# Side-chain swaps in a minibinder against Arabidopsis lipid-transfer protein 3

The target is non-specific lipid-transfer protein 3 from Arabidopsis thaliana.

Target sequence: AISCGTVAGSLAPCATYLSKGGLVPPSCCAGVKTLNSMAKTTPDRQQACRCIQSTAKSISGLNPSLASGLPGKCGVSIPYPISMSTNCNNIK

Starting binder sequence: QNLLSGLSREHREQARVFRRIIRMLMRRYAQAGGGDSEDAREYRRELESALREFRRFLREARAADQ

Backbone model:
């Protein structure tokens, strides 16, 4: 099962990038790839979505455009966005 | 008291993410009445998991920053 502690740990290396921009740290992309691999069922993807939003709220000064673009910068297609605006109940 | 002492700037920022998630879970657990409700038990399990991950993170971060 997906926990918000695990999601927070995977995304914590991204915190500076998501607030200040610059280069995406390799550890941040490793975390994004880990999140991409975790959720196998619709309930898991919905929970990951909720945990990602909670983690994003914990990052001071988060830039929404950097968050939405992060999977592409890391070369992954994630079925659940790193975005405050997503309705997690709509994730299939 | 000096939980974040000695960490690099990057690791301190990462630690703050964990701390905010843990505070959120503690608040939700308290709001659920702390105890026997299904919601409270779920928040307690999430909190315990988050604390375990945070302790692991601190151990690894301190080793790396030495």
């Amino acid at each position: 099962a997906i926990s918000c502690g695990t999601v927070a740990g995977s995304l914590a290396p991204c915190a500076t990038y998501l607030s200040k921009g610059g280069l995406v740290p390799p550890s941040c992309c490793a975390g994004v790839k880990t999140l991409n691999s975790m959720a196998k069922t619709t309930p898991d993807r919905q929970q990951a979505c909720r945990c990602i939003q909670s983690t994003a709220k914990s990052i001071s000064g988060l830039n929404p455009s950097l968050a939405s673009g992060l999977p592409g910068k890391c070369g992954v297609s994630i079925p659940y966005p790193i975005s405050m605006s997503t309705n997690c109940n709509n994730i299939k | 008291q000096n939980l974040l002492s000695g960490l690099s700037r990057e690791h301190r920022e990462q630690a703050r993410v964990f701390r905010r998630i843990i505070r959120m879970l503690m608040r939700r657990y308290a709001q659920a009445g702390g105890g026997d409700s299904e919601d409270a038990r779920e928040y307690r399990r999430e909190l315990e998991s988050a604390l375990r991950e945070f302790r692991r993170f601190l151990r690894e971060a301190r080793a790396a920053d030495q």

All structures and binding outcomes here are computational predictions, and none is an experimental measurement.

## The two binder helices, opposite target residues 3 to 20

Design 1 makes the swap A50N in binder helix 2 and ranks worse than the starting design, which remains the running best. A50 only grazes target G5, and with asparagine the binder cannot be placed reliably. A larger, polar side chain may fit poorly so near the target backbone.

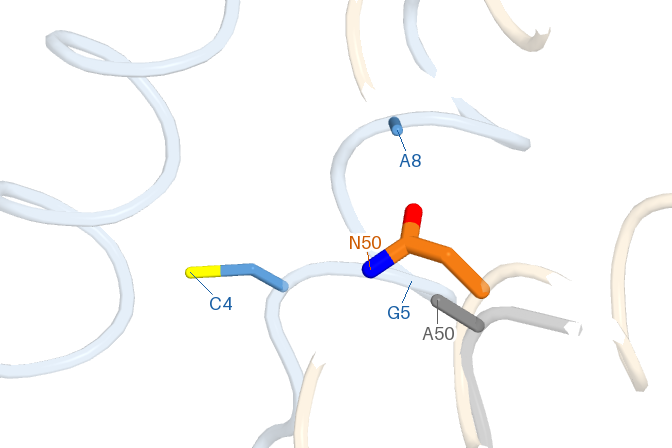
A50N beside target C4, G5 and A8, with the old side chain in gray, the new one in orange and target residues in blue. The close-ups each come from a single predicted structure, whose polar contacts are dashed; the text counts only contacts that most of the models share.

Design 2, E13A in helix 1, scores above the start and becomes the running best. The glutamate forms a hydrogen bond with target T16 and a salt bridge with target K20, whereas alanine just brushes T16. Those polar contacts may not repay the cost of desolvating and ordering a flexible, charged side chain.

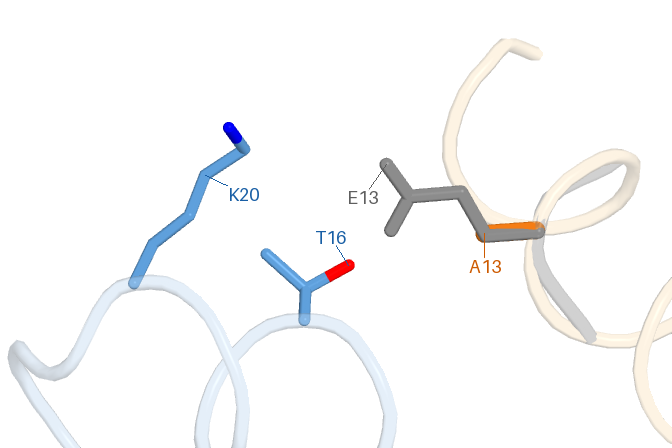
E13A with target T16 and K20.

With E46Y in helix 2, design 3 falls far below the running best. E46 lies in light contact with target C4 and Q47, and the tyrosine variant yields no dependable model of the complex. The ring may be too bulky for this spot.

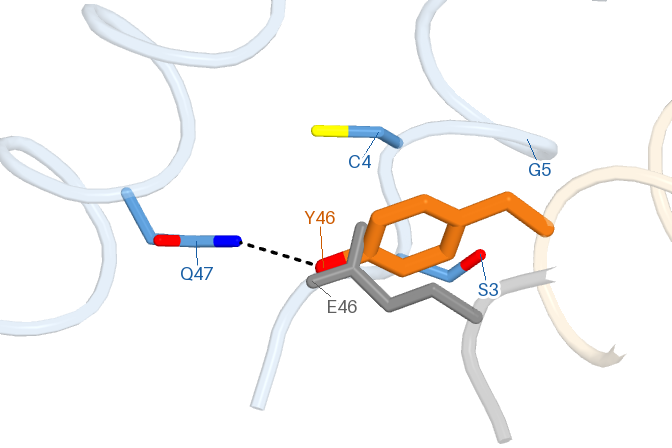
E46Y with target S3, C4, G5 and Q47.

Design 4 carries V17T in helix 1 and ranks far worse. Valine rests against target A12, while threonine leaves the binder's placement uncertain. The two are close in size, so exchanging a methyl for a hydroxyl probably costs a needed hydrophobic contact.

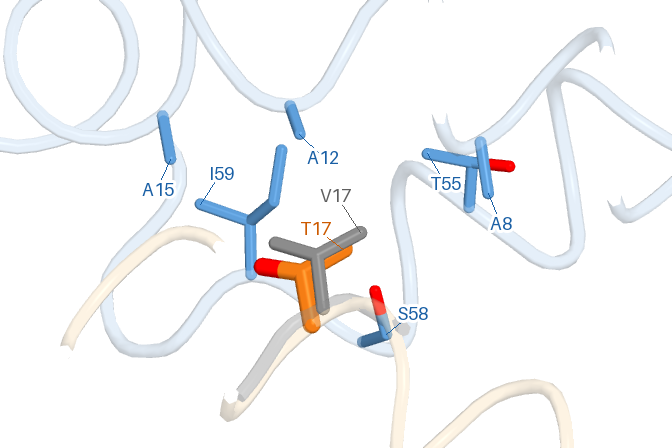
V17T overlaid on the earlier design's pose, with target A8, A12, A15, T55, S58 and I59.

The helix 1 swap F18L lifts design 5 above the running best and is carried forward. Phenylalanine lies against target G9, and leucine settles on target A8 instead. The smaller side chain remains hydrophobic and may fit this target helix more closely than a rigid ring.

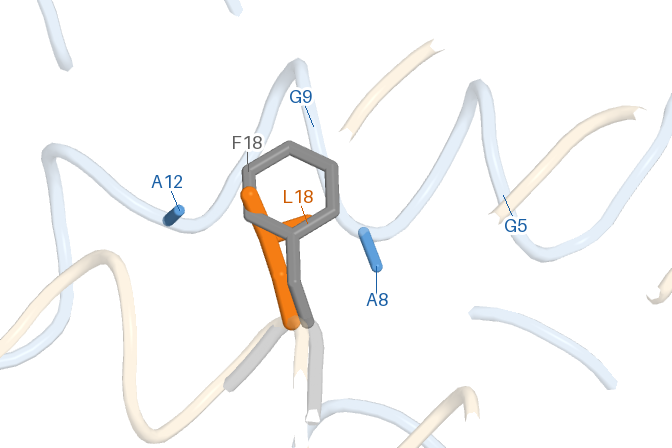
F18L with target G5, A8, G9 and A12.

Design 6 introduces E53F in helix 2 and scores far below the running best. E53 skims target G5 and G9, but no trustworthy arrangement emerges with phenylalanine. These glycines present mostly backbone, which plausibly offers no pocket for a ring.

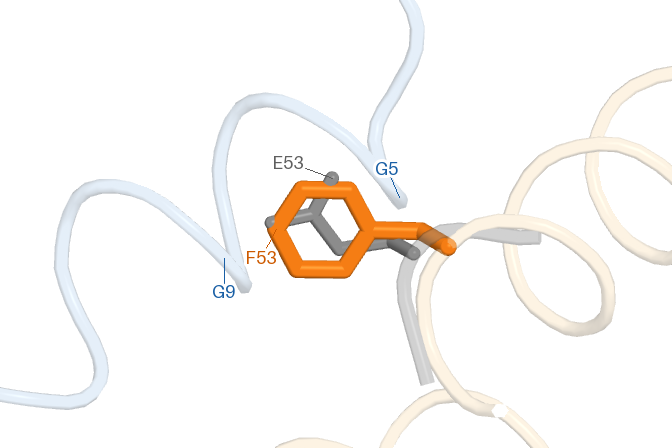
E53F with target G5 and G9.

Design 7, E46R in helix 2, ranks far worse. The glutamate's light contacts with target C4 and Q47 give way to an uncertain complex. Since both arginine and tyrosine lose heavily, the position seems to prefer glutamate's smaller size, its carboxylate or both.

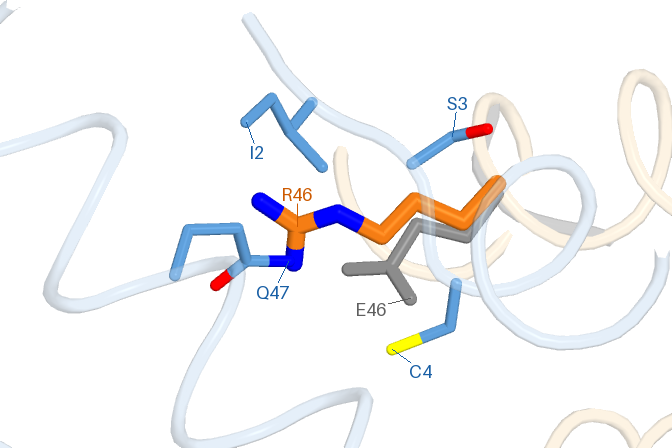
E46R overlaid on the earlier design's pose, with target I2, S3, C4 and Q47.

V17Y in helix 1 puts design 8 far below the running best. Where valine sits on target A12, tyrosine gives no reliable placement. Taken with V17T, this suggests that the site needs a side chain both compact and nonpolar.

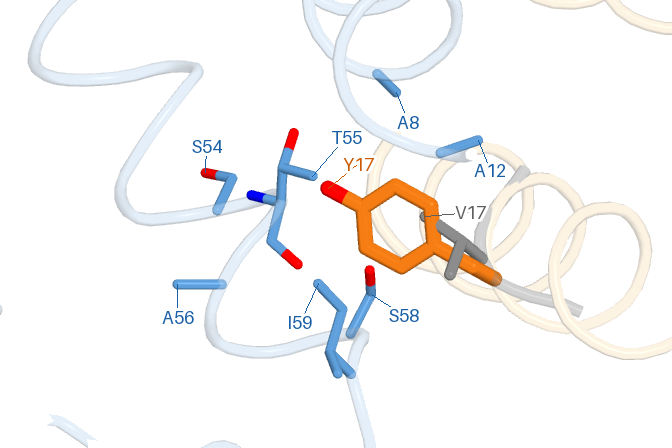
V17Y overlaid on the earlier design's pose, with target residues including A8, A12, S58 and I59.

## Helix 1, from target P13 and T16 across to S58 and S60

Design 9 makes the swap A13I and ranks better, becoming the running best. Alanine grazes target T16, and isoleucine also reaches target A15, though both contacts stay light. A little more nonpolar surface may suit the methyl groups of these target residues.

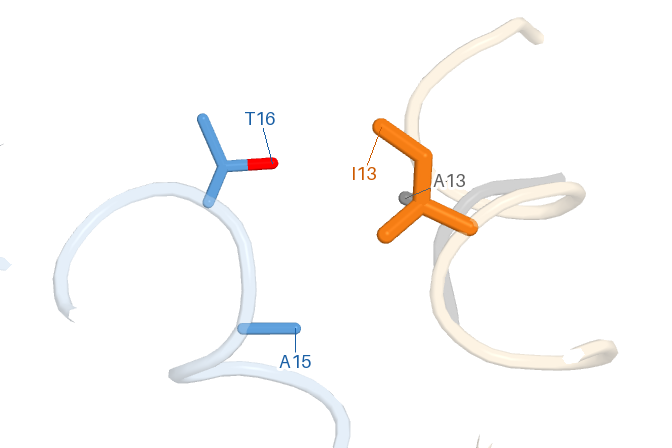
A13I with target A15 and T16.

Design 10, with Q14R, scores below the running best. Glutamine and arginine both lie against target A12 and P13. Elsewhere, binder E46 trades its hydrogen bond to the target C4 backbone for one to target Q47. The local contacts do not explain the drop.

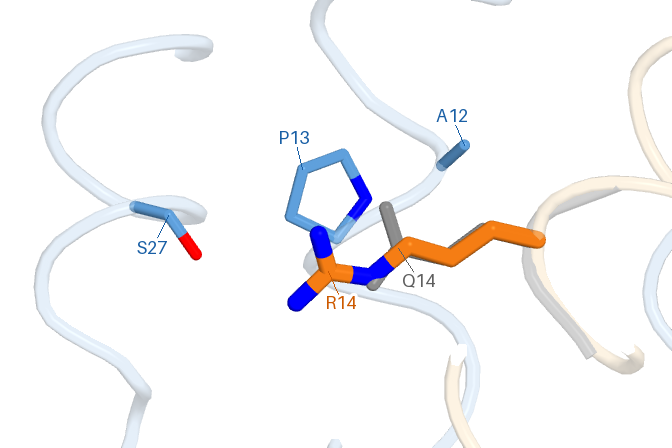
Q14R with target A12, P13 and S27.

Design 11 combines R20N in helix 1 with F57H in helix 2 and ranks worse. Asparagine keeps the arginine's packing against target S58 and its hydrogen bond to that residue's backbone, but loses the bond to target S60. Binder position 57 has no persistent target contact in either form. The lost bond or a change within the binder could be responsible, and the swaps cannot be separated.

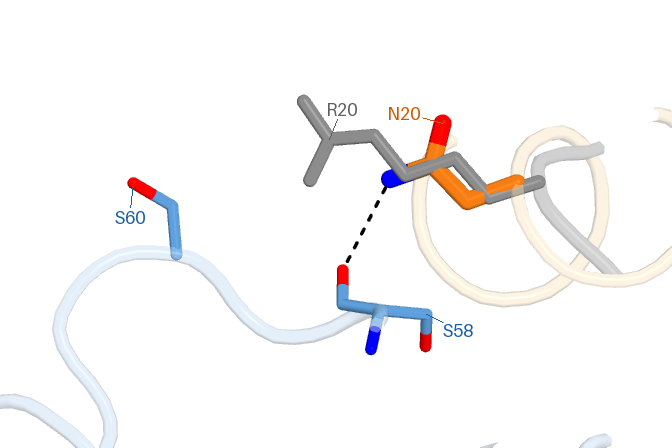
R20N with target S58 and S60.

With I13H, design 12 scores far below the running best. Histidine turns the isoleucine's glancing contacts into packing against target A15 and a hydrogen bond to target T16. However, binder V17 moves from target A12 to I59, binder R20 loses its hydrogen bond to target S60, and binder E46 loses its bond to the target C4 backbone. Accommodating the ring may shift the wider interface.

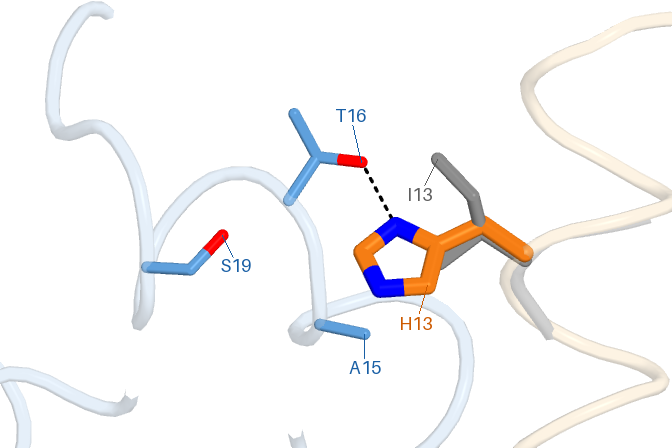
I13H with target A15, T16 and S19.

Design 13, I13Y, ranks far worse than the running best. Tyrosine engages more than isoleucine does, pressing on target A15 and T16 and hydrogen bonding to target S19 and the S60 backbone. Binder V17 again moves from target A12 to I59, while binder R20 loses target S60 and binder I21 loses target C4. With either ring, added local contacts appear to come at the expense of fit elsewhere.

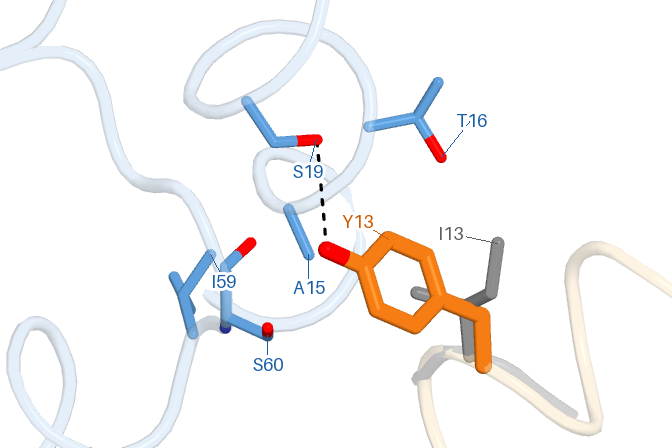
I13Y with target A15, T16, S19, I59 and S60.

The swap E10L leaves design 14 far below the running best. Glutamate accepts a hydrogen bond from target T16, which a leucine side chain cannot do, and the modelled complex becomes unreliable. This bond may help position the early part of helix 1.

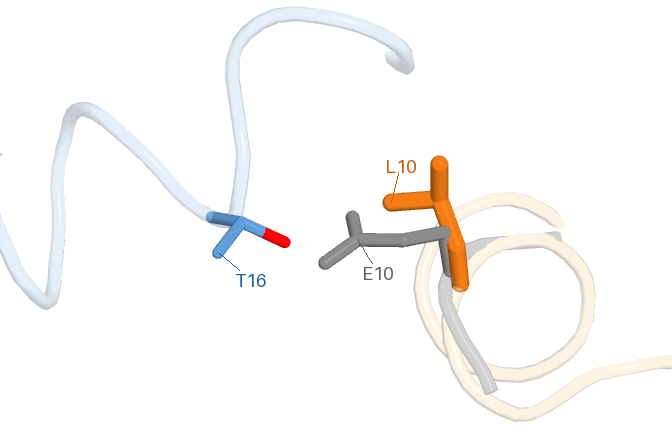
E10L with target T16.

## Along helix 1 toward target S54 and C4

Design 15 pairs I13L with R28G and ranks far worse. Leucine rests on target T16, where isoleucine brushes both A15 and T16, and glycine gives up the arginine's faint contact with target S54. Glycine also tends to destabilize helices, but neither swap is tested alone, so the cause is unresolved.

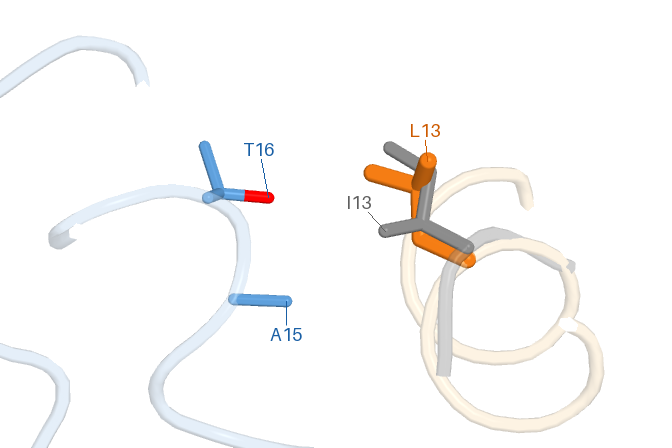
I13L with target A15 and T16.

Design 16 combines I21L and L25F and scores above the running best, so both are kept. I21 lies against target C4, A8 and S54. L21 retains C4 and S54 and adds a backbone hydrogen bond to target S58. L25 has no lasting target contact, whereas F25 reaches target C4. Meanwhile, binder V17 moves from target A12 to S58 and I59, binder M24 gains target K57, and binder R20 loses its bond to target S60. Fuller nonpolar coverage of C4 may help, although neither swap can be credited alone. Similar changes at V17 and R20 occur in designs 12 and 13, so those changes alone probably do not decide an outcome.

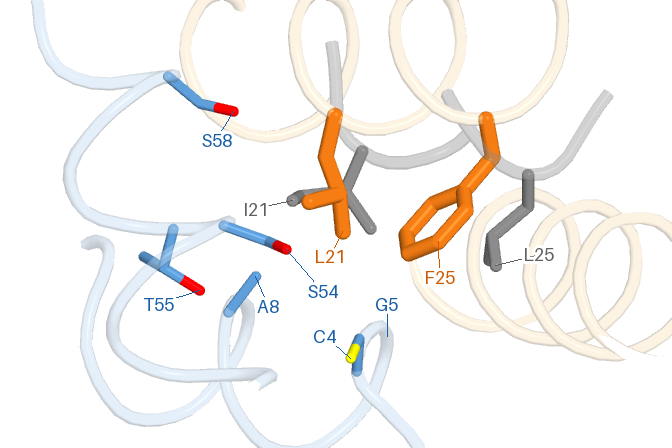
I21L and L25F with target C4, G5, A8, S54, T55 and S58.

## The whole interface

Design 16 is the overall best, differing from the start by E13I (by way of alanine), F18L, I21L and L25F. It ranks far better than the start, and its interface is predicted with confidence.

Final binder sequence: QNLLSGLSREHRIQARVLRRLIRMFMRRYAQAGGGDSEDAREYRRELESALREFRRFLREARAADQ

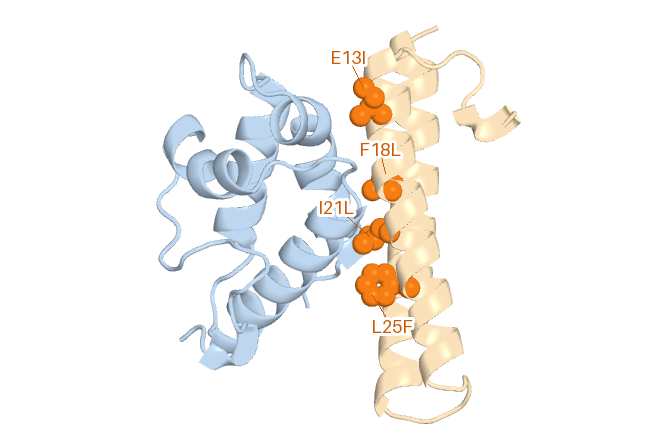
The final complex, with the target in pale blue, the binder in pale orange and side chains that differ from the start as orange spheres.

The predictions favor a nonpolar face on binder helix 1. Compact V17 meets target S58 and I59, L18 meets target A8, L21 and F25 cover target C4, and M24 lies on target S54 and K57. Toward the start of that helix, isoleucine is the favored choice at binder position 13, and Q14 rests on target A12 and P13.

They also favor keeping the surrounding polar residues. Binder E10 hydrogen bonds to target T16, and binder E46 to target Q47 and the C4 backbone, while binder E53 covers target G5 and G9. Binder R20 contacts target S58, and binder R28 and S49 hydrogen bond to target S54 and S3 respectively, though no design isolates their contributions and R28 sits near the like charge of target K57.

In the binder, the predictions disfavor polar or bulky replacements for V17, rings at 13, 46 or 53, arginine at 14 or 46, leucine at 10 and asparagine at 50. Overall, they favor close nonpolar fit along helix 1 over extra hydrogen bonds at position 13.